Biochemist: An arginine stands at the rim of a largely greasy, helical patch on our target, a DUF2240 family protein from Methanolobus. The binder is a 71-residue minibinder.

Target: MDELMLVAATPFKRNNKKSLSIKDFEFVLSFDMKWMAPDAASKIRDKAIGAHLLKFEGAELIPAFDISKIEIPHGFKPSGSLFQERSIIEDIIAMIVASCGKNTKDTIVMINKKQEELGDLVDIEVAGLLVAREIGCNIDSIYDRVFDKVFRTGEKST

Starting binder: SYEEIYEKYKGMTKEELEKELEELLEELKKNGADEKIIKGVETLLELFGELEKQDYQLYYFLLVIVIAKAQ

The two are predicted to dock like this:
């Protein structure tokens, strides 16, 4: 059972409701359950939306899955891993693995070698994009994320 | 900035970019630049010969980063 799915279902099951305002959803996770700070609750909301577990109907949140089939284990609390965002480099690695059948370790080696070939002048995410492109992966969905990260970092690095 | 460098090179052809990189490489070698910077520019030149024209966005992205670090 996906931990994010259990967390996302909890506000609706606790309130026995099919929809909740953003405020009520986050309040359950932070103040009612005491699982996380309010800022973290907002991030979990966005993460669940991006994972297609939640969606908006008007100004309210609704589950995008059947919460009646979700059983929350006794004593369940979200682990620290729930709050970790999957990094851009992890998404790039996953795309390469899925596309060419190489395992994660070999993919990381390829990306590190590419970075070294470029004199270590580019970030790992840029080297990863280059490897993905050379293999034939469709990088369009990830390119803007890497571009934004690098240009934001480069502006701070004078 | 990266953005200023990107805009400068964005409209250049592959051949114009290769010429710019060759001139940069010659200048870097003449001035005794860091070996890693020279290696990075050399690798970028080799990549121009291996990638298709559809990869222009990635080329300009790489070029901007390398030129910024070379300065």
């Amino acid at each position: 059972m996906d931990e994010l799915m259990l967390v996302a279902a909890t506000p609706f099951k606790r309130n026995n409701k099919k929809s909740l305002s953003i405020k009520d959803f986050e309040f359950v996770l932070s103040f009612d359950m005491k699982w996380m700070a309010p800022d973290a609750a907002s991030k979990i909301r966005d993460k669940a939306i991006g994972a297609h577990l939640l969606k908006f109907e008007g100004a309210e949140l609704i589950p995008a899955f059947d919460i009646s089939k979700i059983e929350i284990p006794h004593g369940f609390k979200p682990s620290g891993s729930l709050f970790q965002e999957r990094s851009i480099i992890e998404d790039i690695i996953a795309m390469i693995v899925a596309s060419c059948g190489k395992n994660t370790k070999d993919t990381i080696v390829m990306i590190n070698k590419k970075q070294e070939e470029l004199g270590d002048l580019v970030d790992i995410e840029v080297a990863g994009l280059l490897v993905a492109r050379e293999i034939g992966c469709n990088i369009d969905s990830i390119y803007d994320r890497v571009f934004d990260k690098v240009f934001r970092t480069g502006e701070k690095s004078t | 900035s990266y953005e200023e460098i990107y805009e400068k090179y964005k409209g250049m052809t592959k051949e114009e970019l290769e010429k710019e990189l060759e001139e940069l490489l010659e200048e870097l070698k003449k001035n005794g630049a860091d070996e890693k910077i020279i290696k990075g520019v050399e690798t970028l030149l080799e990549l121009f010969g291996e990638l298709e024209k559809q990869d222009y966005q990635l080329y300009y992205f790489l070029l901007v980063i390398v030129i910024a670090k070379a300065q």

Structural biologist: That is the target's Arg133, which forms a salt bridge with binder Asp55. The binder's fourth helix covers the patch, with the first and third helices alongside. Every residue we discuss above 100 is the target's; the rest are the binder's. All structures and outcomes here are computed, with none tested experimentally.

Biochemist: The first round is Lys36Thr/Val66Phe. Keep or toss?

Structural biologist: Toss; predicted binding worsens. Lys36, on the third helix, pairs with target Asp120, a salt bridge threonine cannot make, while Val66 only grazes Leu121. The variant has no reliable modelled placement, so either change could be responsible.

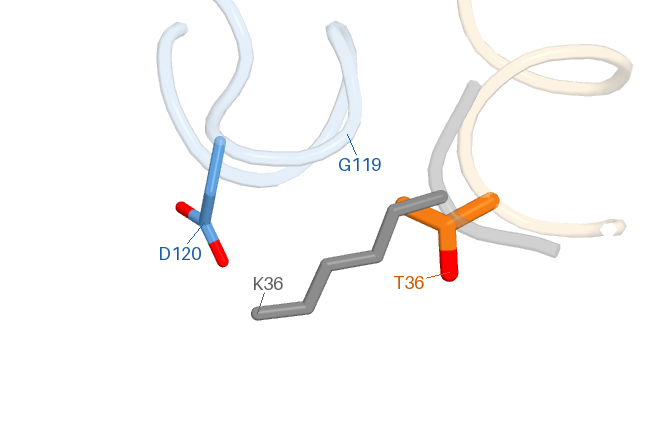
Lys36Thr beside target Gly119 and Asp120, with the old side chain gray, the new one orange and target residues blue. The close-ups each come from a single predicted structure, whose polar contacts are dashed; the description keeps to bonds found in a majority of the models.

Biochemist: Is Leu47Gln/Lys69Ala likely to harm binding?

Structural biologist: Yes, likely harmful. Leu47, on the third helix, brushes Leu118, Leu130 and Glu134, and Lys69, on the fourth, rests against Leu121. Both changes remove greasy surface, which may matter, but the new arrangement is uncertain.

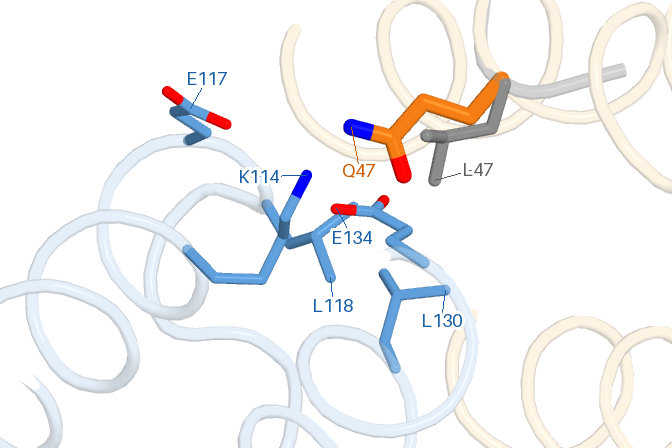
Leu47Gln with target Leu118, Leu130 and Glu134.

Biochemist: Would Tyr2Phe/Val66Tyr gain or lose affinity?

Structural biologist: It likely loses affinity. Tyr2, on the first helix, lies against Val150 and Phe151 and gives up only its hydroxyl. A ring at 66 has now accompanied two setbacks, perhaps through crowding, though there is no dependable structure to check.

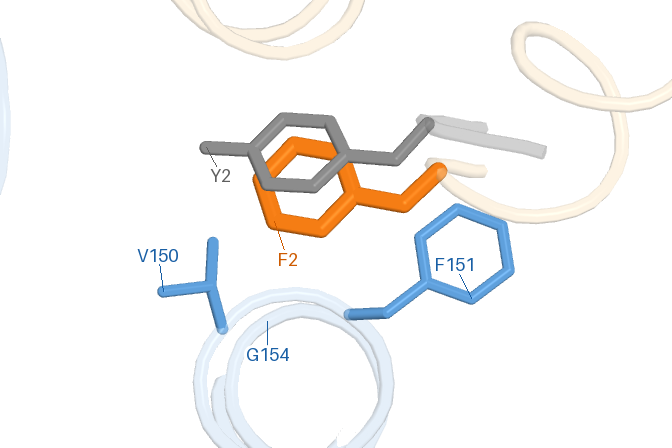
Tyr2Phe near target Val150, Phe151 and Gly154.

Biochemist: Keep or toss Tyr2Phe/Asp55Glu/Leu62Phe?

Structural biologist: Toss; computed binding is weaker. The changes remove that hydroxyl again, lengthen the loop acid facing Arg133, and put a ring where Leu62 meets Leu130. The model cannot settle on a complex, leaving the cause open.

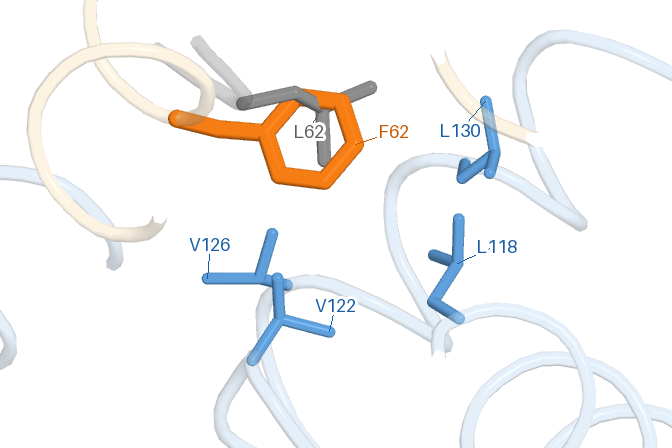
Leu62Phe among target Leu118, Val122, Val126 and Leu130.

Biochemist: Is Phe61His/Leu62Met likely to hurt?

Structural biologist: No, likely neutral, so the working design stays the original. Phe61 sits mid-patch. Histidine keeps its aromatic neighbours and hydrogen-bonds to Tyr143, but loses Val126, Leu129, Val146 and Val150. Methionine reaches beyond Leu130 to Leu118 and Val126, so gains and losses may cancel.

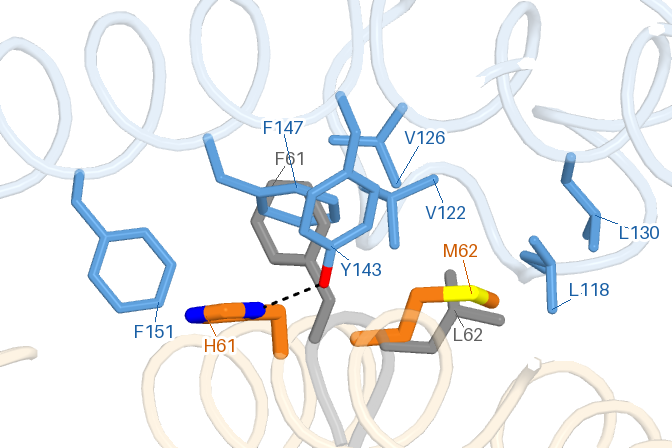
Phe61His/Leu62Met with target Val126, Leu130, Tyr143, Phe147 and Phe151.

Biochemist: How does affinity fare with Tyr6Trp/Leu62Val?

Structural biologist: It likely rises, and this becomes the working design. On the first helix, Tyr6 touches Phe151, whereas the broader tryptophan also reaches Phe147. Valine still meets Leu130, although Gln57 loses its backbone hydrogen bond to Tyr143. Extra aromatic contact is a plausible explanation, but neither change is isolated.

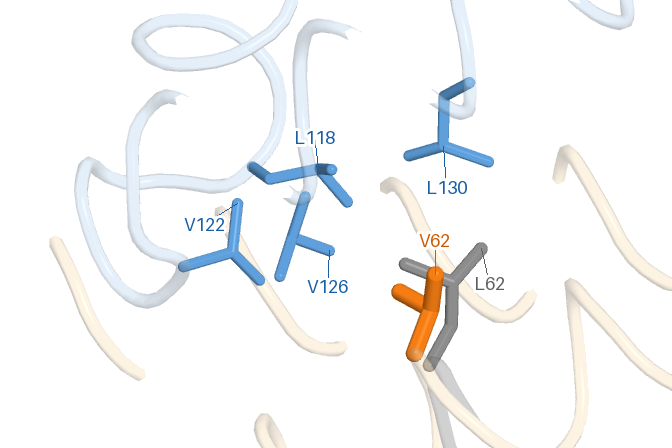
Leu62Val facing target Leu118, Val122, Val126 and Leu130.

Biochemist: Lys39Ala/Leu44Arg: keep or toss?

Structural biologist: Toss; predicted binding falls sharply. Both sit on the third helix, where Lys39 leans on Glu117 and Leu44 skims Leu118. Arginine may bring a charge into a sheltered, greasy spot, but without a trustworthy placement that is conjecture.

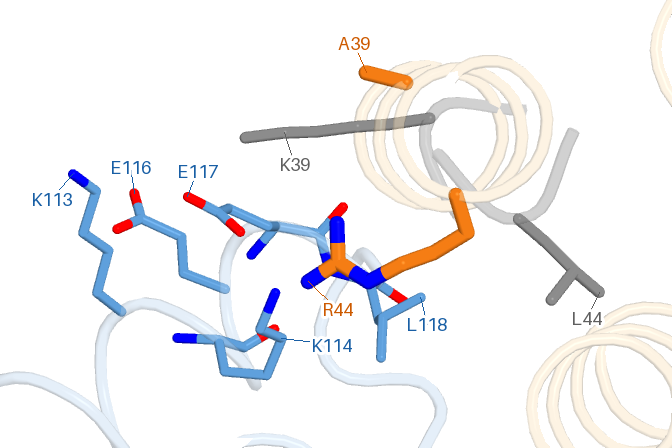
Lys39Ala/Leu44Arg, overlaid on the earlier design's pose, near target Glu117 and Leu118.

Biochemist: Would Thr43Arg/Leu47Phe be harmful?

Structural biologist: Yes, likely so. Thr43, on the third helix, hydrogen-bonds to the backbone of Glu117 and touches Leu118. Arginine stays against Glu117 but gives up both interactions. Phe47 settles against Leu130 and Glu134, apparently without compensating.

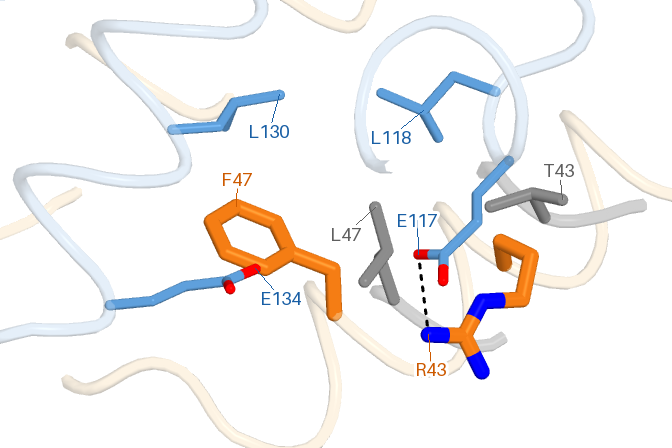
Thr43Arg/Leu47Phe with target Glu117, Leu118, Leu130 and Glu134.

Biochemist: Does Gly40Asn/Gln57Lys gain or lose affinity?

Structural biologist: It is predicted to lose a great deal. Gly40 lets the third helix pass close to Leu118, Gly119 and Leu121, so a side chain there may not fit. Gln57, on the fourth helix, lies against Tyr143. No credible complex emerges to separate the two effects.

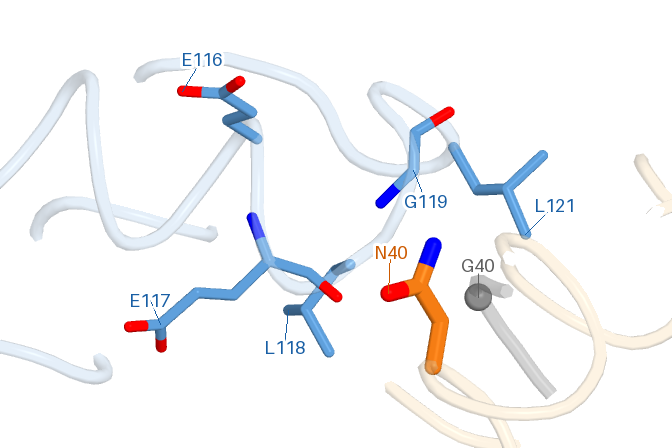
Gly40Asn beside target Leu118, Gly119 and Leu121.

Biochemist: Keep or toss Leu47Glu/Leu58Val?

Structural biologist: Toss; modelled binding worsens. Glu47 forms a salt bridge with Lys114, but lands near the like charges of Glu117 and Glu134. On the fourth helix, shrinking Leu58 to valine picks up Ile139 while surrendering Leu129 and Arg133. Repulsion and thinner coverage could both contribute.

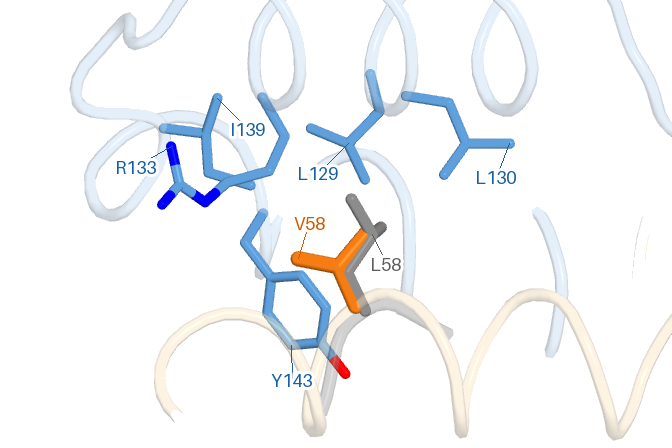
Leu58Val with target Leu129, Leu130, Arg133, Ile139 and Tyr143.

Biochemist: Is Gln54Asp/Leu58Phe likely to do harm?

Structural biologist: Yes, binding is expected to weaken. Phenylalanine keeps leucine's partners and adds Ile139. However, Asp54 in the loop loses glutamine's light touch on Arg133, while Lys39 leaves Glu117 and Gln57 leaves Tyr143. These contacts give no clear explanation.

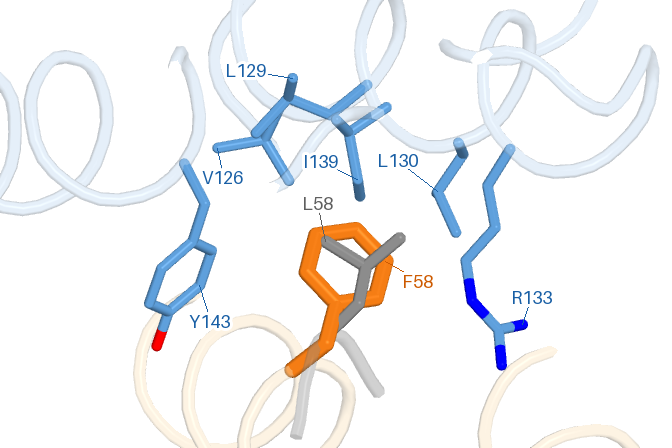
Leu58Phe near target Leu129, Leu130, Arg133, Ile139 and Tyr143.

Biochemist: Does affinity go up or down with Leu51Phe/Leu58Phe/Lys69Glu?

Structural biologist: Likely up, and all three enter the working design. Phe58 again adds Ile139, Glu69 touches Leu121 as lysine did, and loop position 51 has no lasting target contact either way. Since Phe58 also features in the previous setback, its companions seem to matter. Glu69 might help the binder's own charge balance, but the contacts cannot assign credit.

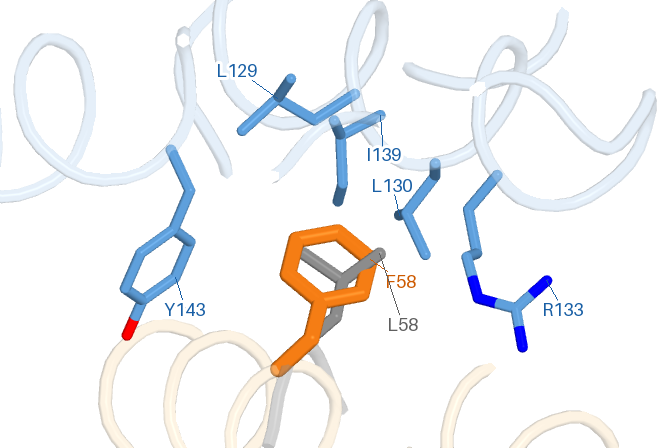
Leu58Phe against target Leu129, Leu130, Ile139 and Tyr143.

Biochemist: Glu3Trp/Leu47Ile: keep or toss?

Structural biologist: Keep both; predicted binding improves. On the first helix, tryptophan takes over glutamate's contact with Phe151. A ring should suit that aromatic partner better, and it removes an acid that started out near target Glu155. Ile47 stays greasy and lightly touches Leu118 and Glu134. Either change could contribute.

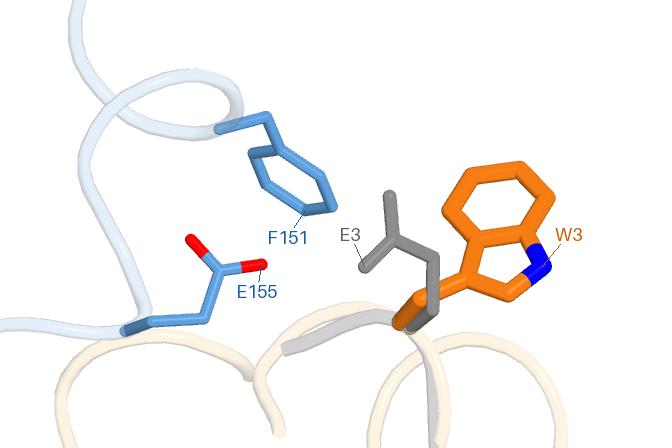
Glu3Trp beside target Phe151 and Glu155.

Biochemist: Should we expect harm from Asp55Glu/Gln57Glu?

Structural biologist: Yes, likely harmful. Glu55 preserves the salt bridge to Arg133, and Glu57 skims Tyr143 just as glutamine does. Binder Tyr59 slips off Leu130, but the contacts otherwise explain little.

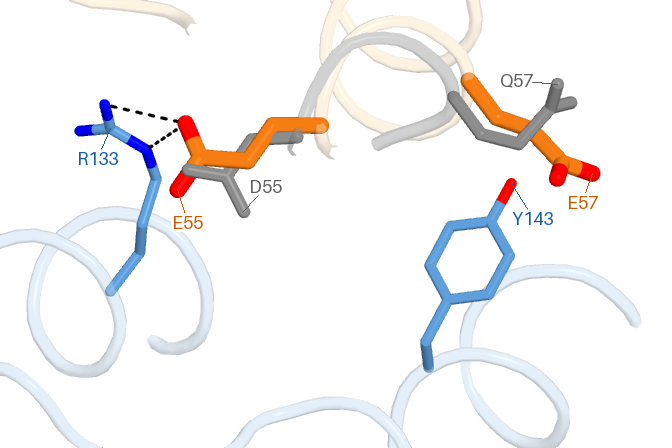
Asp55Glu/Gln57Glu with target Arg133 and Tyr143.

Biochemist: Is Asp55Glu/Ile65Gln likely to gain or lose affinity?

Structural biologist: Likely to lose it, by a wide margin. The Arg133 bridge survives. Ile65, on the fourth helix, nestles among Val122, Val126 and Val150; glutamine keeps only Val122 of these and hydrogen-bonds to Asp123. Those bonds probably cannot repay the lost hydrophobic contact.

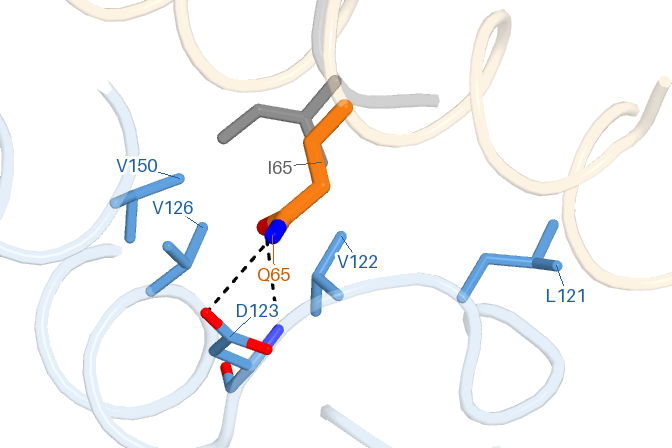
Ile65Gln among target Val122, Asp123, Val126 and Val150.

Biochemist: Keep or toss Glu50Thr/Ile65Gln?

Structural biologist: Toss; computed binding is much weaker. Glu50, on the third helix, has no stable target partner, and threonine gains a hydrogen bond to Arg133. Yet Gln65 again abandons Val126 and Val150 for Asp123. Two large losses sharing that change make it the main suspect.

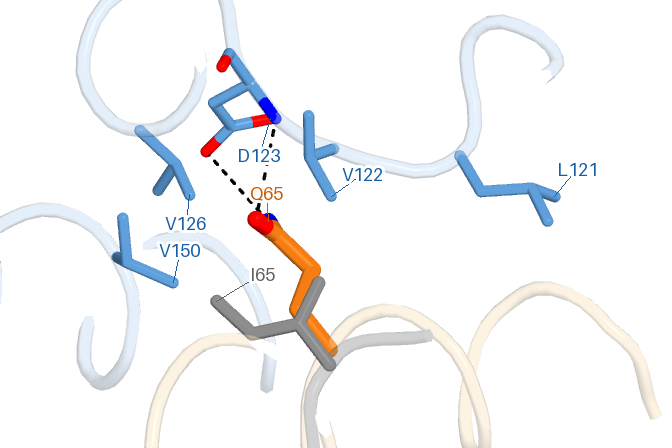
Ile65Gln with target Val122, Asp123, Val126 and Val150.

Biochemist: Is Asp34Glu/Asp55Glu likely to hurt?

Structural biologist: Yes, predicted binding declines. Loop position 34 makes no sustained target contact with either acid. Glu55 holds Arg133, while Lys36 loses touch with Gly119. Every variant carrying Glu55 fares worse, which suggests the shorter aspartate fits better, though that change never appears alone.

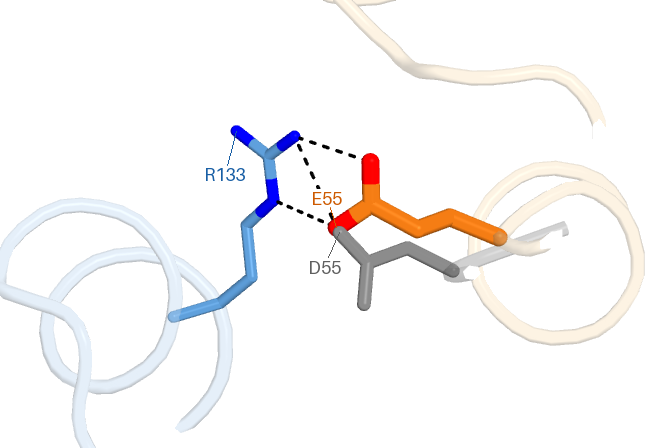
Asp55Glu facing target Arg133.

Biochemist: Which design comes out best overall?

Structural biologist: The one carrying Glu3Trp/Tyr6Trp/Leu47Ile/Leu51Phe/Leu58Phe/Leu62Val/Lys69Glu. It is predicted to bind far better than the start, with a confidently modelled interface.

Final binder: SYWEIWEKYKGMTKEELEKELEELLEELKKNGADEKIIKGVETLLEIFGEFEKQDYQFYYFVLVIVIAEAQ

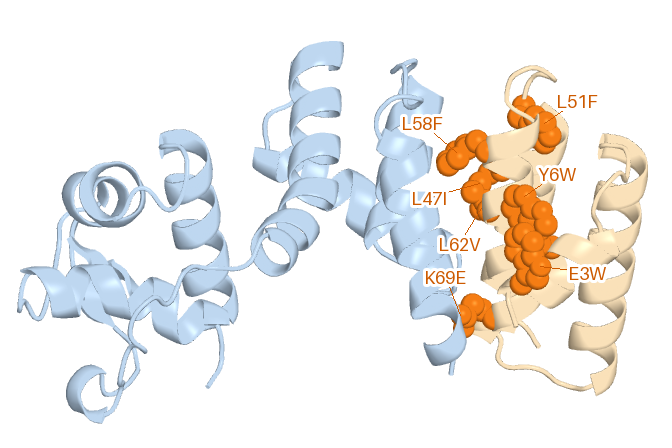
The final complex, with the target pale blue, the binder pale orange and side chains that differ from the start as orange spheres.

Biochemist: So what does this target want from a binder?

Structural biologist: The predictions favor broad hydrophobic coverage from the fourth helix: Phe58 against Leu129, Leu130, Ile139 and Tyr143, Phe61 mid-patch, compact Val62 on Leu130, and Ile65 among the target's valines. Histidine at 61 seems tolerated alongside Met62. On the first helix, they favor aromatics at 2, 3 and 6 around Phe151.

At the rim, they favor keeping Lys36 for Asp120, Thr43 for the Glu117 backbone and Asp55 for Arg133, with glycine at 40 and aliphatic residues at 44 and 47. Since changes come in groups, these preferences are inferences. The clearest thing to avoid is trading hydrophobic contact at 65 for hydrogen bonds. Be wary too of a side chain at 40, a charge at 44 or 47, glutamate at 55 and a ring at 66.